# A Nanobody on a Mixed Apolar and Charged Esterase Surface

## The site and its chemistry

Some protein surfaces ask a binder for two things at once. Here, exposed aromatic and aliphatic side chains, which favor contact with other apolar groups, lie beside acids, bases and a histidine, which favor hydrogen bonds and charges of the opposite sign. A binder has to cover the first kind without stranding the second, and each loop residue must suit its own small neighborhood.

The target is an esterase from Alphaproteobacteria; the sequence shown may be one domain of it. The binder is a nanobody, a single antibody domain that makes contact mainly through three loops, CDR1, CDR2 and CDR3. Everything reported here, structures and outcomes alike, is computed by a structural model: plausible, but not verified by measurement.

Target sequence: MLDLIGSILPRRQSSDWASAVEAIRAGAAFLAQGASYSYLRARSLMAGPRLFQDEGFGFALKICKWEGFAVAAQDLILMIEAEVRPHLPADPKARAAGLAELYRTVLAAEELPEHRKERGWDDVIEEFDRRLEVYMDKPPLKPDAISIATALRLLDHAPIDSAVREADKMMVVNNVAFRFIDYQSTLRKRIDLVAFARQLSDRMVAVS

Starting nanobody, the first template: EVQLVESGGGLVQAGGSLRLSCVASGIIDDSKFLAWYRQPPGNERDWVATIKREYIKYADSVKGRFTVSRDNAKNTLYLQMNSLEPEDTATYYCWDISRNIWGQGTLVTVSS

Modelled complex:
């Protein structure tokens, strides 16, 4: 007799630390690549379909993508914290220290791209430390406000003329915000955010 | 309208050096991706190097011998070419990738 009654399997969520770190890393990569590729294809200036195969342009594209990745990882971490802050320590310094550690862990999960081999991510890590000081003292921001930083980083590193990038700014900001909001739903399906918040809270207490 | 003008090409013996310049009529700042390409006689244009801020990448064939630099105050991109080989014979072009503007080129001939 064939089984004609299928059960709806629950979507799998992961709550372990390593899986959550990987989801943040993969999400940052997905968001940065999607947004940079979408913008550059829309403004893919000219050379037609072979431009993305050009070695010189390819290096420019990689820089745009990787710089976007570094800030997209910051923004995803802030987006997660904003959603789960009620489960985290009240002390903003403890939260900032824990999120800074999480960020360094996510960055360490990738080998440095070629353009970063000499200097690493130290400047971007210091920038995130400053963002954390500001953000942890204030009410949580919404994803569209958080994701502006990724959009601006992508624009700063896009191989597009400055006047065109300035004219396109709001389009890119809105497109990136939409991608982050859409990805937040994906994170909730892949990660039990409340259970992850408990692990994150334990680490924040341990480092304070 | 930004224009790019290369200079510094010429005839040089193998093992010699040349410095190419690319002068822009508009602003070249750290936000711009700039590149050098070369076209050997009868061949397609090949990538040489790309620069943005301190981020520089070279083609494997020139790595260690060529150095890209820029002087933003002079709106000039440079290519220092050392240990030149006959295979480096080409017309050298600068490219403002961000604006998609090419220079007209400067010829480099490396003799044996």

Residues are numbered sequentially along each chain as shown, not by an antibody scheme. The target's site combines helix residues, among them F57, F59, A60, I63 and E114, with a loop running from D156 to D161. Each variant below is compared with the template, the best design at that point.

## CDR1 beside S162 and R165

The first variant carries K32→N in CDR1. Computed binding goes up by a large margin, and N32 enters the template. In the starting design, the binder's K32 hydrogen-bonds to the target's S162 but sits close to R165, another positive charge. N32 bonds to D161 and to the backbone of S162 instead. The binder's F33 loses its contact with A158, and hydrogen bonds to H157 shift from R53 to K52. Relief from the like charge probably contributes to the gain.

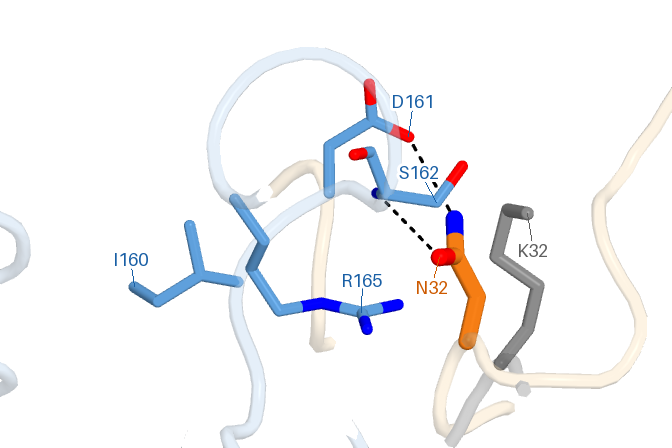
Close-up of K32→N, with the old side chain in gray, the new one in orange and the target's I160, D161, S162 and R165 in blue. In every panel, a dashed line is a polar contact in that particular model; a bond that most other predictions lack is treated as absent in the text.

Next, D29→E is made in the same loop. The variant scores below the template, so D29 stays. Both acids rest against the target's S162, and the charge is unchanged; E29 is simply longer. What disappears is at the neighboring N32, which loses its hydrogen bonds to D161 and to the S162 backbone. The extra length may disturb the loop enough to cost those bonds.

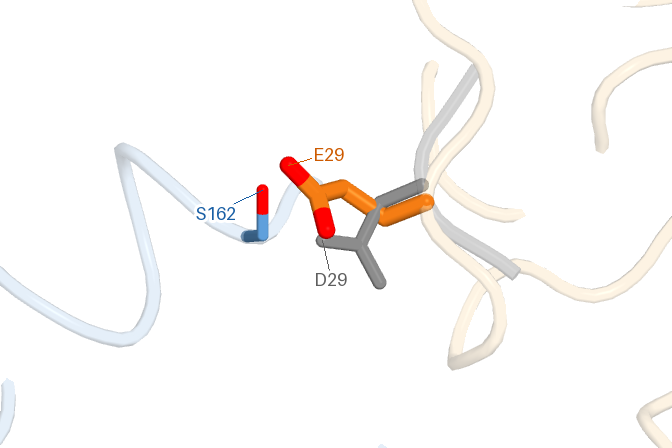
Close-up of D29→E beside the target's S162.

## CDR2 and CDR3 around H157 and D161

In CDR2, the substitution I56→P is tried. It is predicted to be severely damaging and is not kept. Neither side chain does more than graze the target's F59, so direct contact explains little. The binder's K52 gains contact with I63, yet in CDR1 D29 comes away from S162 and N32 loses both its hydrogen bonds. Proline restricts the backbone, which may be what this loop cannot accommodate, though the contacts alone do not prove it.

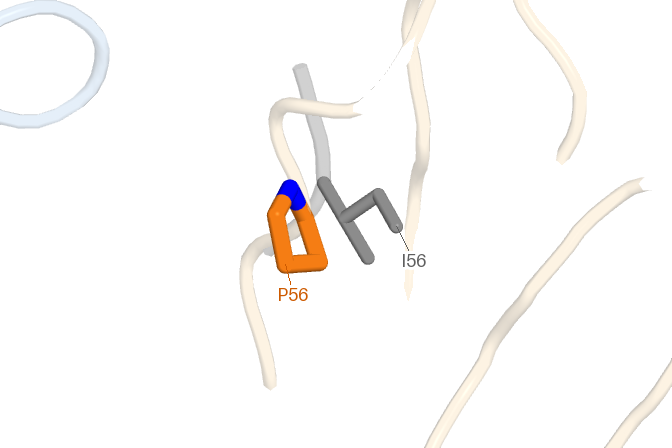
Close-up of I56→P, where no target residue is close enough to be drawn.

K52→Q, also in CDR2, comes next. The variant scores level with the template, and K52 is retained. K52 hydrogen-bonds to H157 and to the backbone of D156, and lies against the H157 side chain. Q52 has only marginal contact with I63, D156 and H157. Other binder residues take up some of the work: F33 now packs against H157, and R53 bonds to the D156 backbone. That compensation may explain the even result.

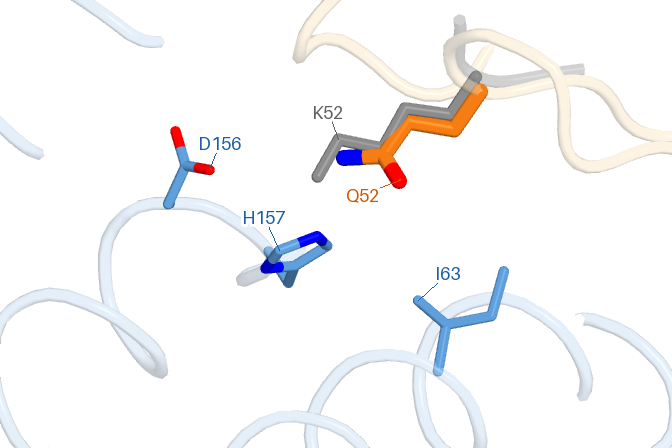
Close-up of K52→Q with the target's I63, D156 and H157.

The next variant changes CDR3 through R99→F. Predicted binding falls steeply, and R99 remains. In the template, R99 lies against the target's D161 and forms a salt bridge with it. F99 still touches D161 and adds V164, but a phenylalanine cannot answer the acid's charge. The binder's K52 also loses its hydrogen bond to H157. The missing salt bridge is the likeliest main cost.

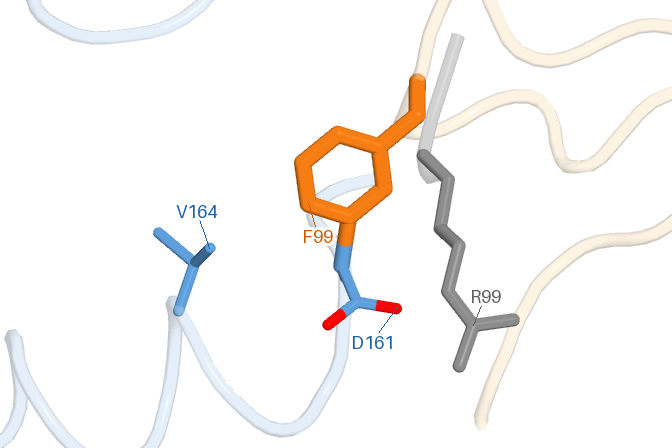
Close-up of R99→F with the target's D161 and V164.

Position 52 is then revisited with K52→Y. This variant scores above the template, and Y52 is carried forward. The tyrosine keeps the hydrogen bonds to H157 and to the D156 backbone, keeps its contact with the H157 side chain, and adds packing against I63. F33 also gains contact with H157. On the other side of the ledger, CDR1 gives up D29's contact with S162, S31's hydrogen bond to R165 and N32's bond to D161. An aromatic ring that is also polar seems to suit this mixed spot.

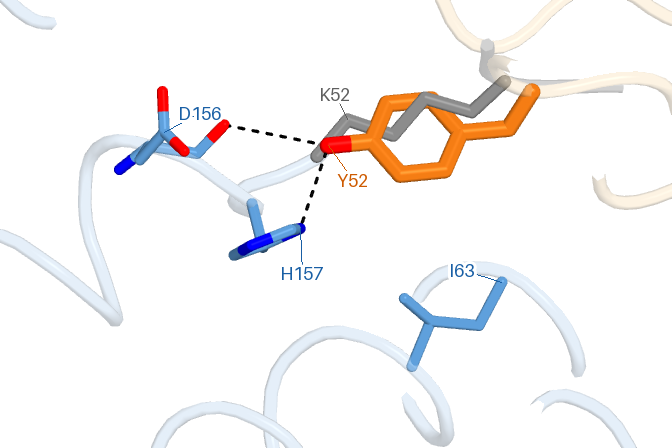
Close-up of K52→Y with the target's I63, D156 and H157.

Y52→L tests the same position with an aliphatic side chain. Computed binding goes down sharply, and Y52 stays. L52 keeps the contact with I63 but loses everything Y52 does at H157 and the D156 backbone. The binder's S31 regains its bond to R165 and R53 gains one to H157, while S98 leaves P159. An apolar side chain probably satisfies only half of this neighborhood.

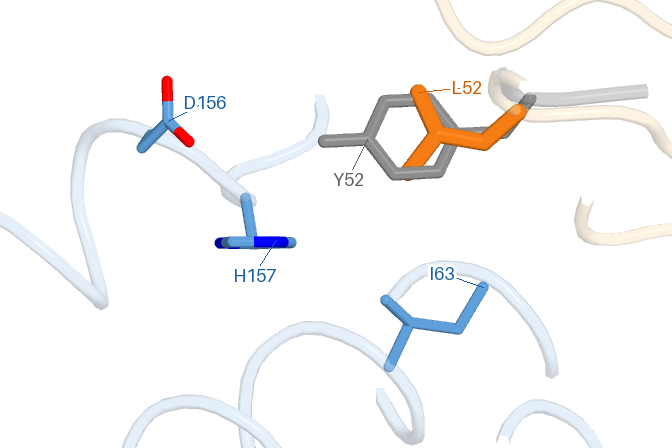
Close-up of Y52→L with the target's I63, D156 and H157.

## CDR1 and CDR3 over the helix surface

Attention returns to CDR1 with F33→Y. The substitution is predicted to be advantageous, and Y33 joins the template. F33 already packs against the target's A60, I63, H157 and P159. Y33 holds all four contacts and adds a hydrogen bond to the backbone of H157. That added bond, gained without losing any packing, is the simplest explanation.

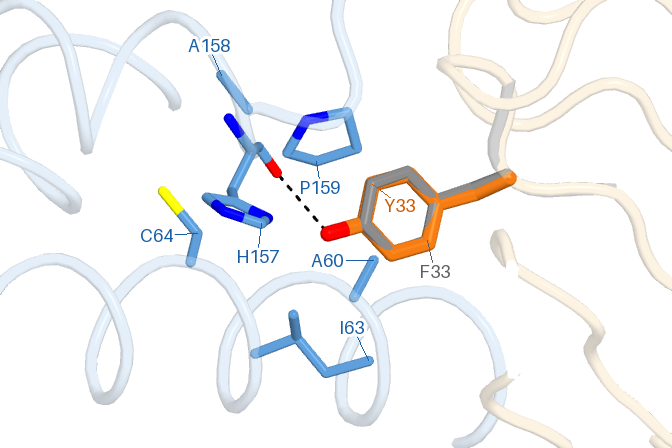
Close-up of F33→Y with the target's A60, I63, C64, H157, A158 and P159.

Y33→R places a positive charge at the same point. It is predicted to impair binding heavily, so the tyrosine is kept. R33 is rich in hydrogen bonds, reaching the backbones of D156, H157 and A158, and it still touches H157 and P159. However, it leaves A60 and I63 and comes close to the like charge of R165; S98 also loses P159. Extra hydrogen bonds apparently do not repay the lost apolar contact and the unfavorable charge.

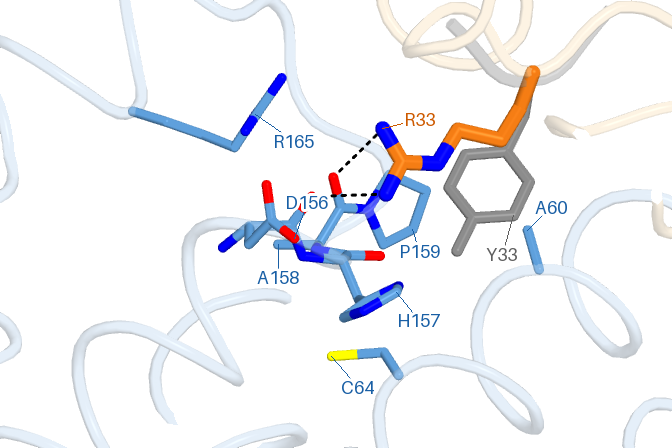
Close-up of Y33→R with the target's A60, C64, D156, H157, A158, P159 and R165.

In CDR3, I97→E exchanges an apolar side chain for an acid. The effect is predicted to be strongly damaging, and I97 stays. I97 packs against the target's G56 and F57. E97 only skims them, along with A60 and P159, and the framework residue Y37 loses its hydrogen bond to the G56 backbone. A charged group is probably a poor partner for this largely apolar patch.

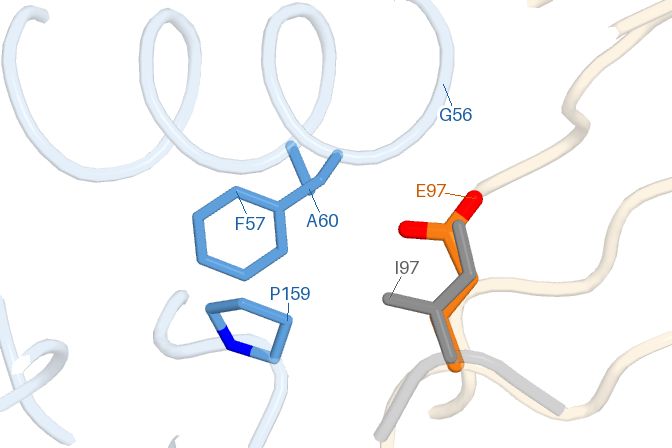
Close-up of I97→E with the target's G56, F57, A60 and P159.

## The margins of the three loops

S31→T, in CDR1, adds one methyl group. Predicted binding is essentially unchanged, and S31 is retained. Both side chains have only slight contact with the target's R165, and no other contact changes. With so little at stake, a small increase in size appears to be tolerated.

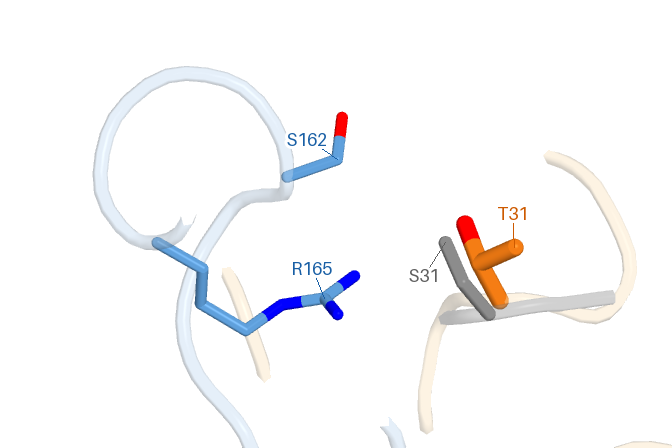
Close-up of S31→T with the target's S162 and R165.

Back in CDR2, I56→T is tried. The variant and the template score about equally, and I56 is kept. Like I56, T56 makes only glancing contact with the target's F59. Since an apolar and a polar side chain perform alike here, the side chain's character seems to matter little. That fits the idea that proline's cost at this position comes from the backbone.

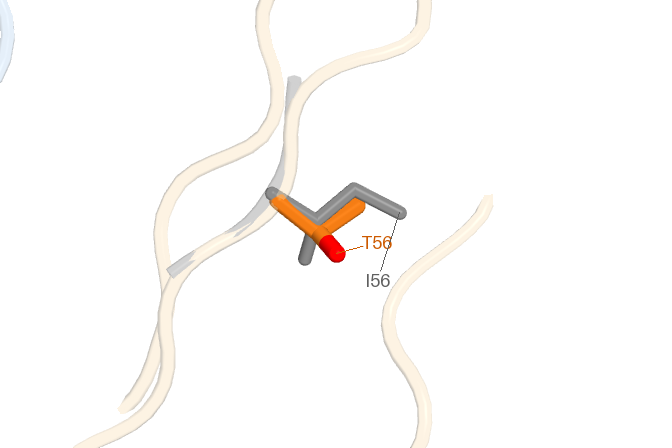
Close-up of I56→T, where no target residue is close enough to be drawn.

N100→S shortens a polar side chain in CDR3. The model sees no real difference, and N100 stays. N100 has a faint contact with the target's L45, and S100 has no steady contact at all. The little that is lost was probably contributing little.

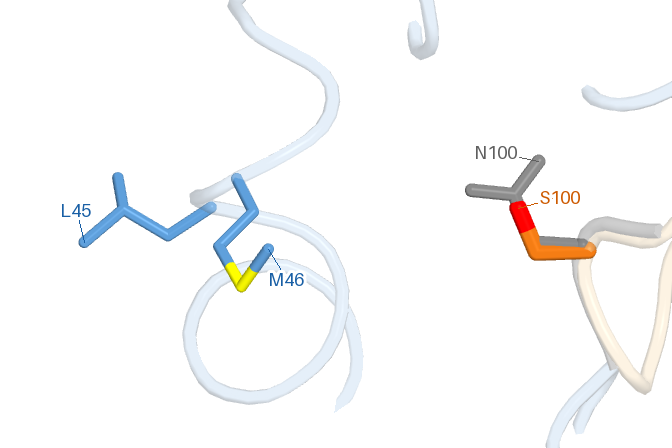
Close-up of N100→S with the target's L45 and M46.

## The three loops around P159 and H157

At position 33, Y33→T now replaces the ring with a small side chain. The variant scores below the template, and Y33 is kept. T33 touches only A60; the contacts with I63, H157 and P159 go, as does the hydrogen bond to the H157 backbone. The binder's S98 also comes away from P159. Threonine is probably too small to cover this surface.

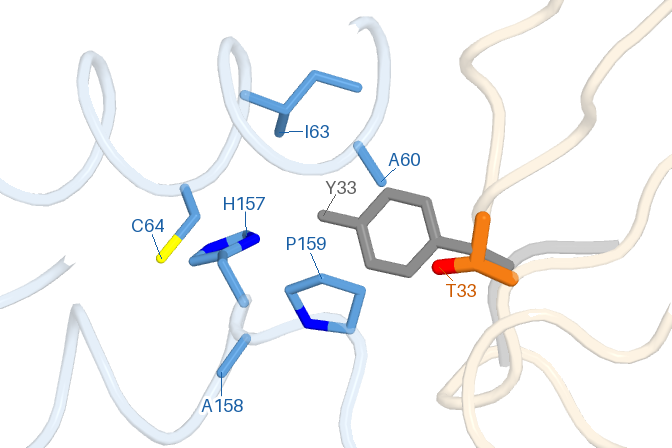
Close-up of Y33→T with the target's A60, I63, C64, H157, A158 and P159.

S98→G removes a side chain from CDR3. Computed binding holds steady, and S98 remains in the template. S98 packs against the target's P159 and I160, and its backbone hydrogen-bonds with the backbone of D161. G98 loses the packing but keeps the backbone bond. The side-chain contact therefore seems dispensable, which also suggests that S98's loss of P159 in earlier variants was not their main problem.

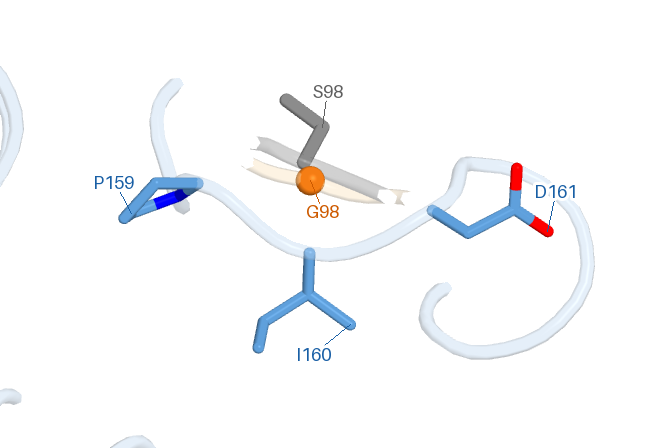
Close-up of S98→G with the target's P159, I160 and D161.

The same position is then given a large ring through S98→W. Predicted binding drops heavily, and S98 stays. W98 packs against R43, I160 and D161, but the backbone bond with D161 is gone. Nearby, Y33 loses H157, Y52 loses its hydrogen bond to H157, and R99 no longer packs against D161. The bulk of tryptophan probably pushes well-placed neighbors aside.

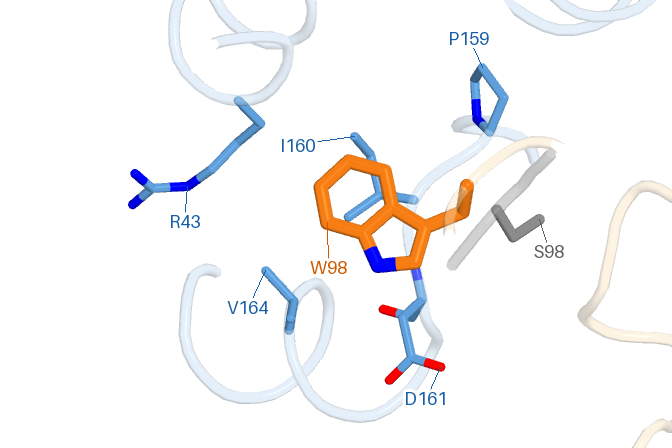
Close-up of S98→W with the target's R43, P159, I160, D161 and V164.

Y52→D, in CDR2, puts an acid where the tyrosine sits. It is predicted to be highly damaging, and Y52 is retained. D52 keeps contact with I63 but loses the packing and hydrogen bond at H157 and the bond to the D156 backbone. R53 gains a bond to H157, which does not make up the difference. The short acid probably cannot replace the tyrosine's reach, and its charge is unhelpful near D156.

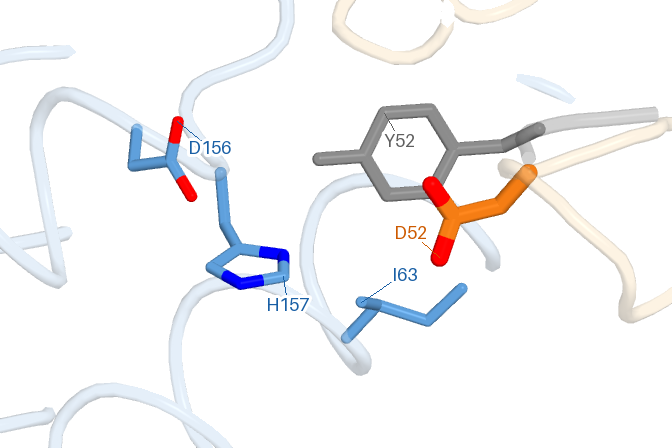
Close-up of Y52→D with the target's I63, D156 and H157.

## The complete interface

The best design overall combines K32→N, K52→Y and F33→Y, and scores above the starting nanobody by a large margin.

Final nanobody: EVQLVESGGGLVQAGGSLRLSCVASGIIDDSNYLAWYRQPPGNERDWVATIYREYIKYADSVKGRFTVSRDNAKNTLYLQMNSLEPEDTATYYCWDISRNIWGQGTLVTVSS

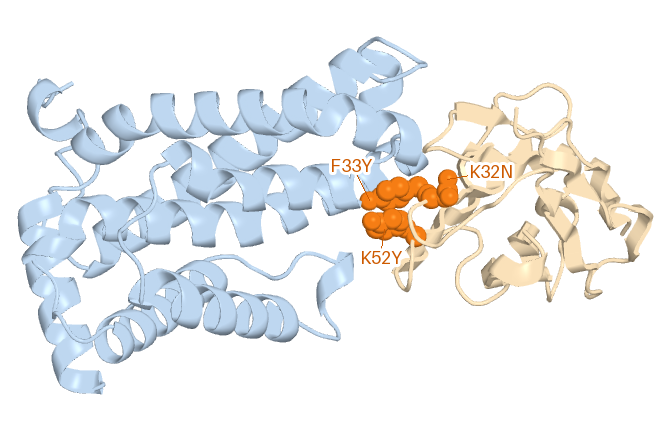
The whole complex, with the target in pale blue, the binder in pale orange and the side chains that differ from the start shown as orange spheres.

The predictions favor a binder that is aromatic yet polar at its center. Position 33 wants a tyrosine, which covers A60, I63, H157 and P159 and bonds to the H157 backbone; phenylalanine lacks that bond, while threonine and arginine give up apolar contact. Position 52 also favors tyrosine, for I63, H157 and the D156 backbone together. Lysine and glutamine score alike there in the earlier template, and leucine and aspartate are heavily penalized.

Around that center, the needs differ. Position 97 favors an apolar side chain against G56 and F57, and an acid there is best avoided. Position 99 favors arginine to pair with D161. Position 98 should stay small, serine or glycine, leaving its backbone free to bond with D161. Position 32 favors asparagine over a lysine near R165, though its bond to D161 is later lost, so that bond cannot be the whole reason. At position 29, aspartate is preferred to glutamate.

Positions 31, 56 and 100 are more permissive toward the small changes tried, but proline at 56 is best avoided. Several contacts were never varied, so their value is only inferred: the salt bridges from R53 to D156 and from K57 to E114, and the packing of W47, T50 and Y55. Keeping them is the cautious choice.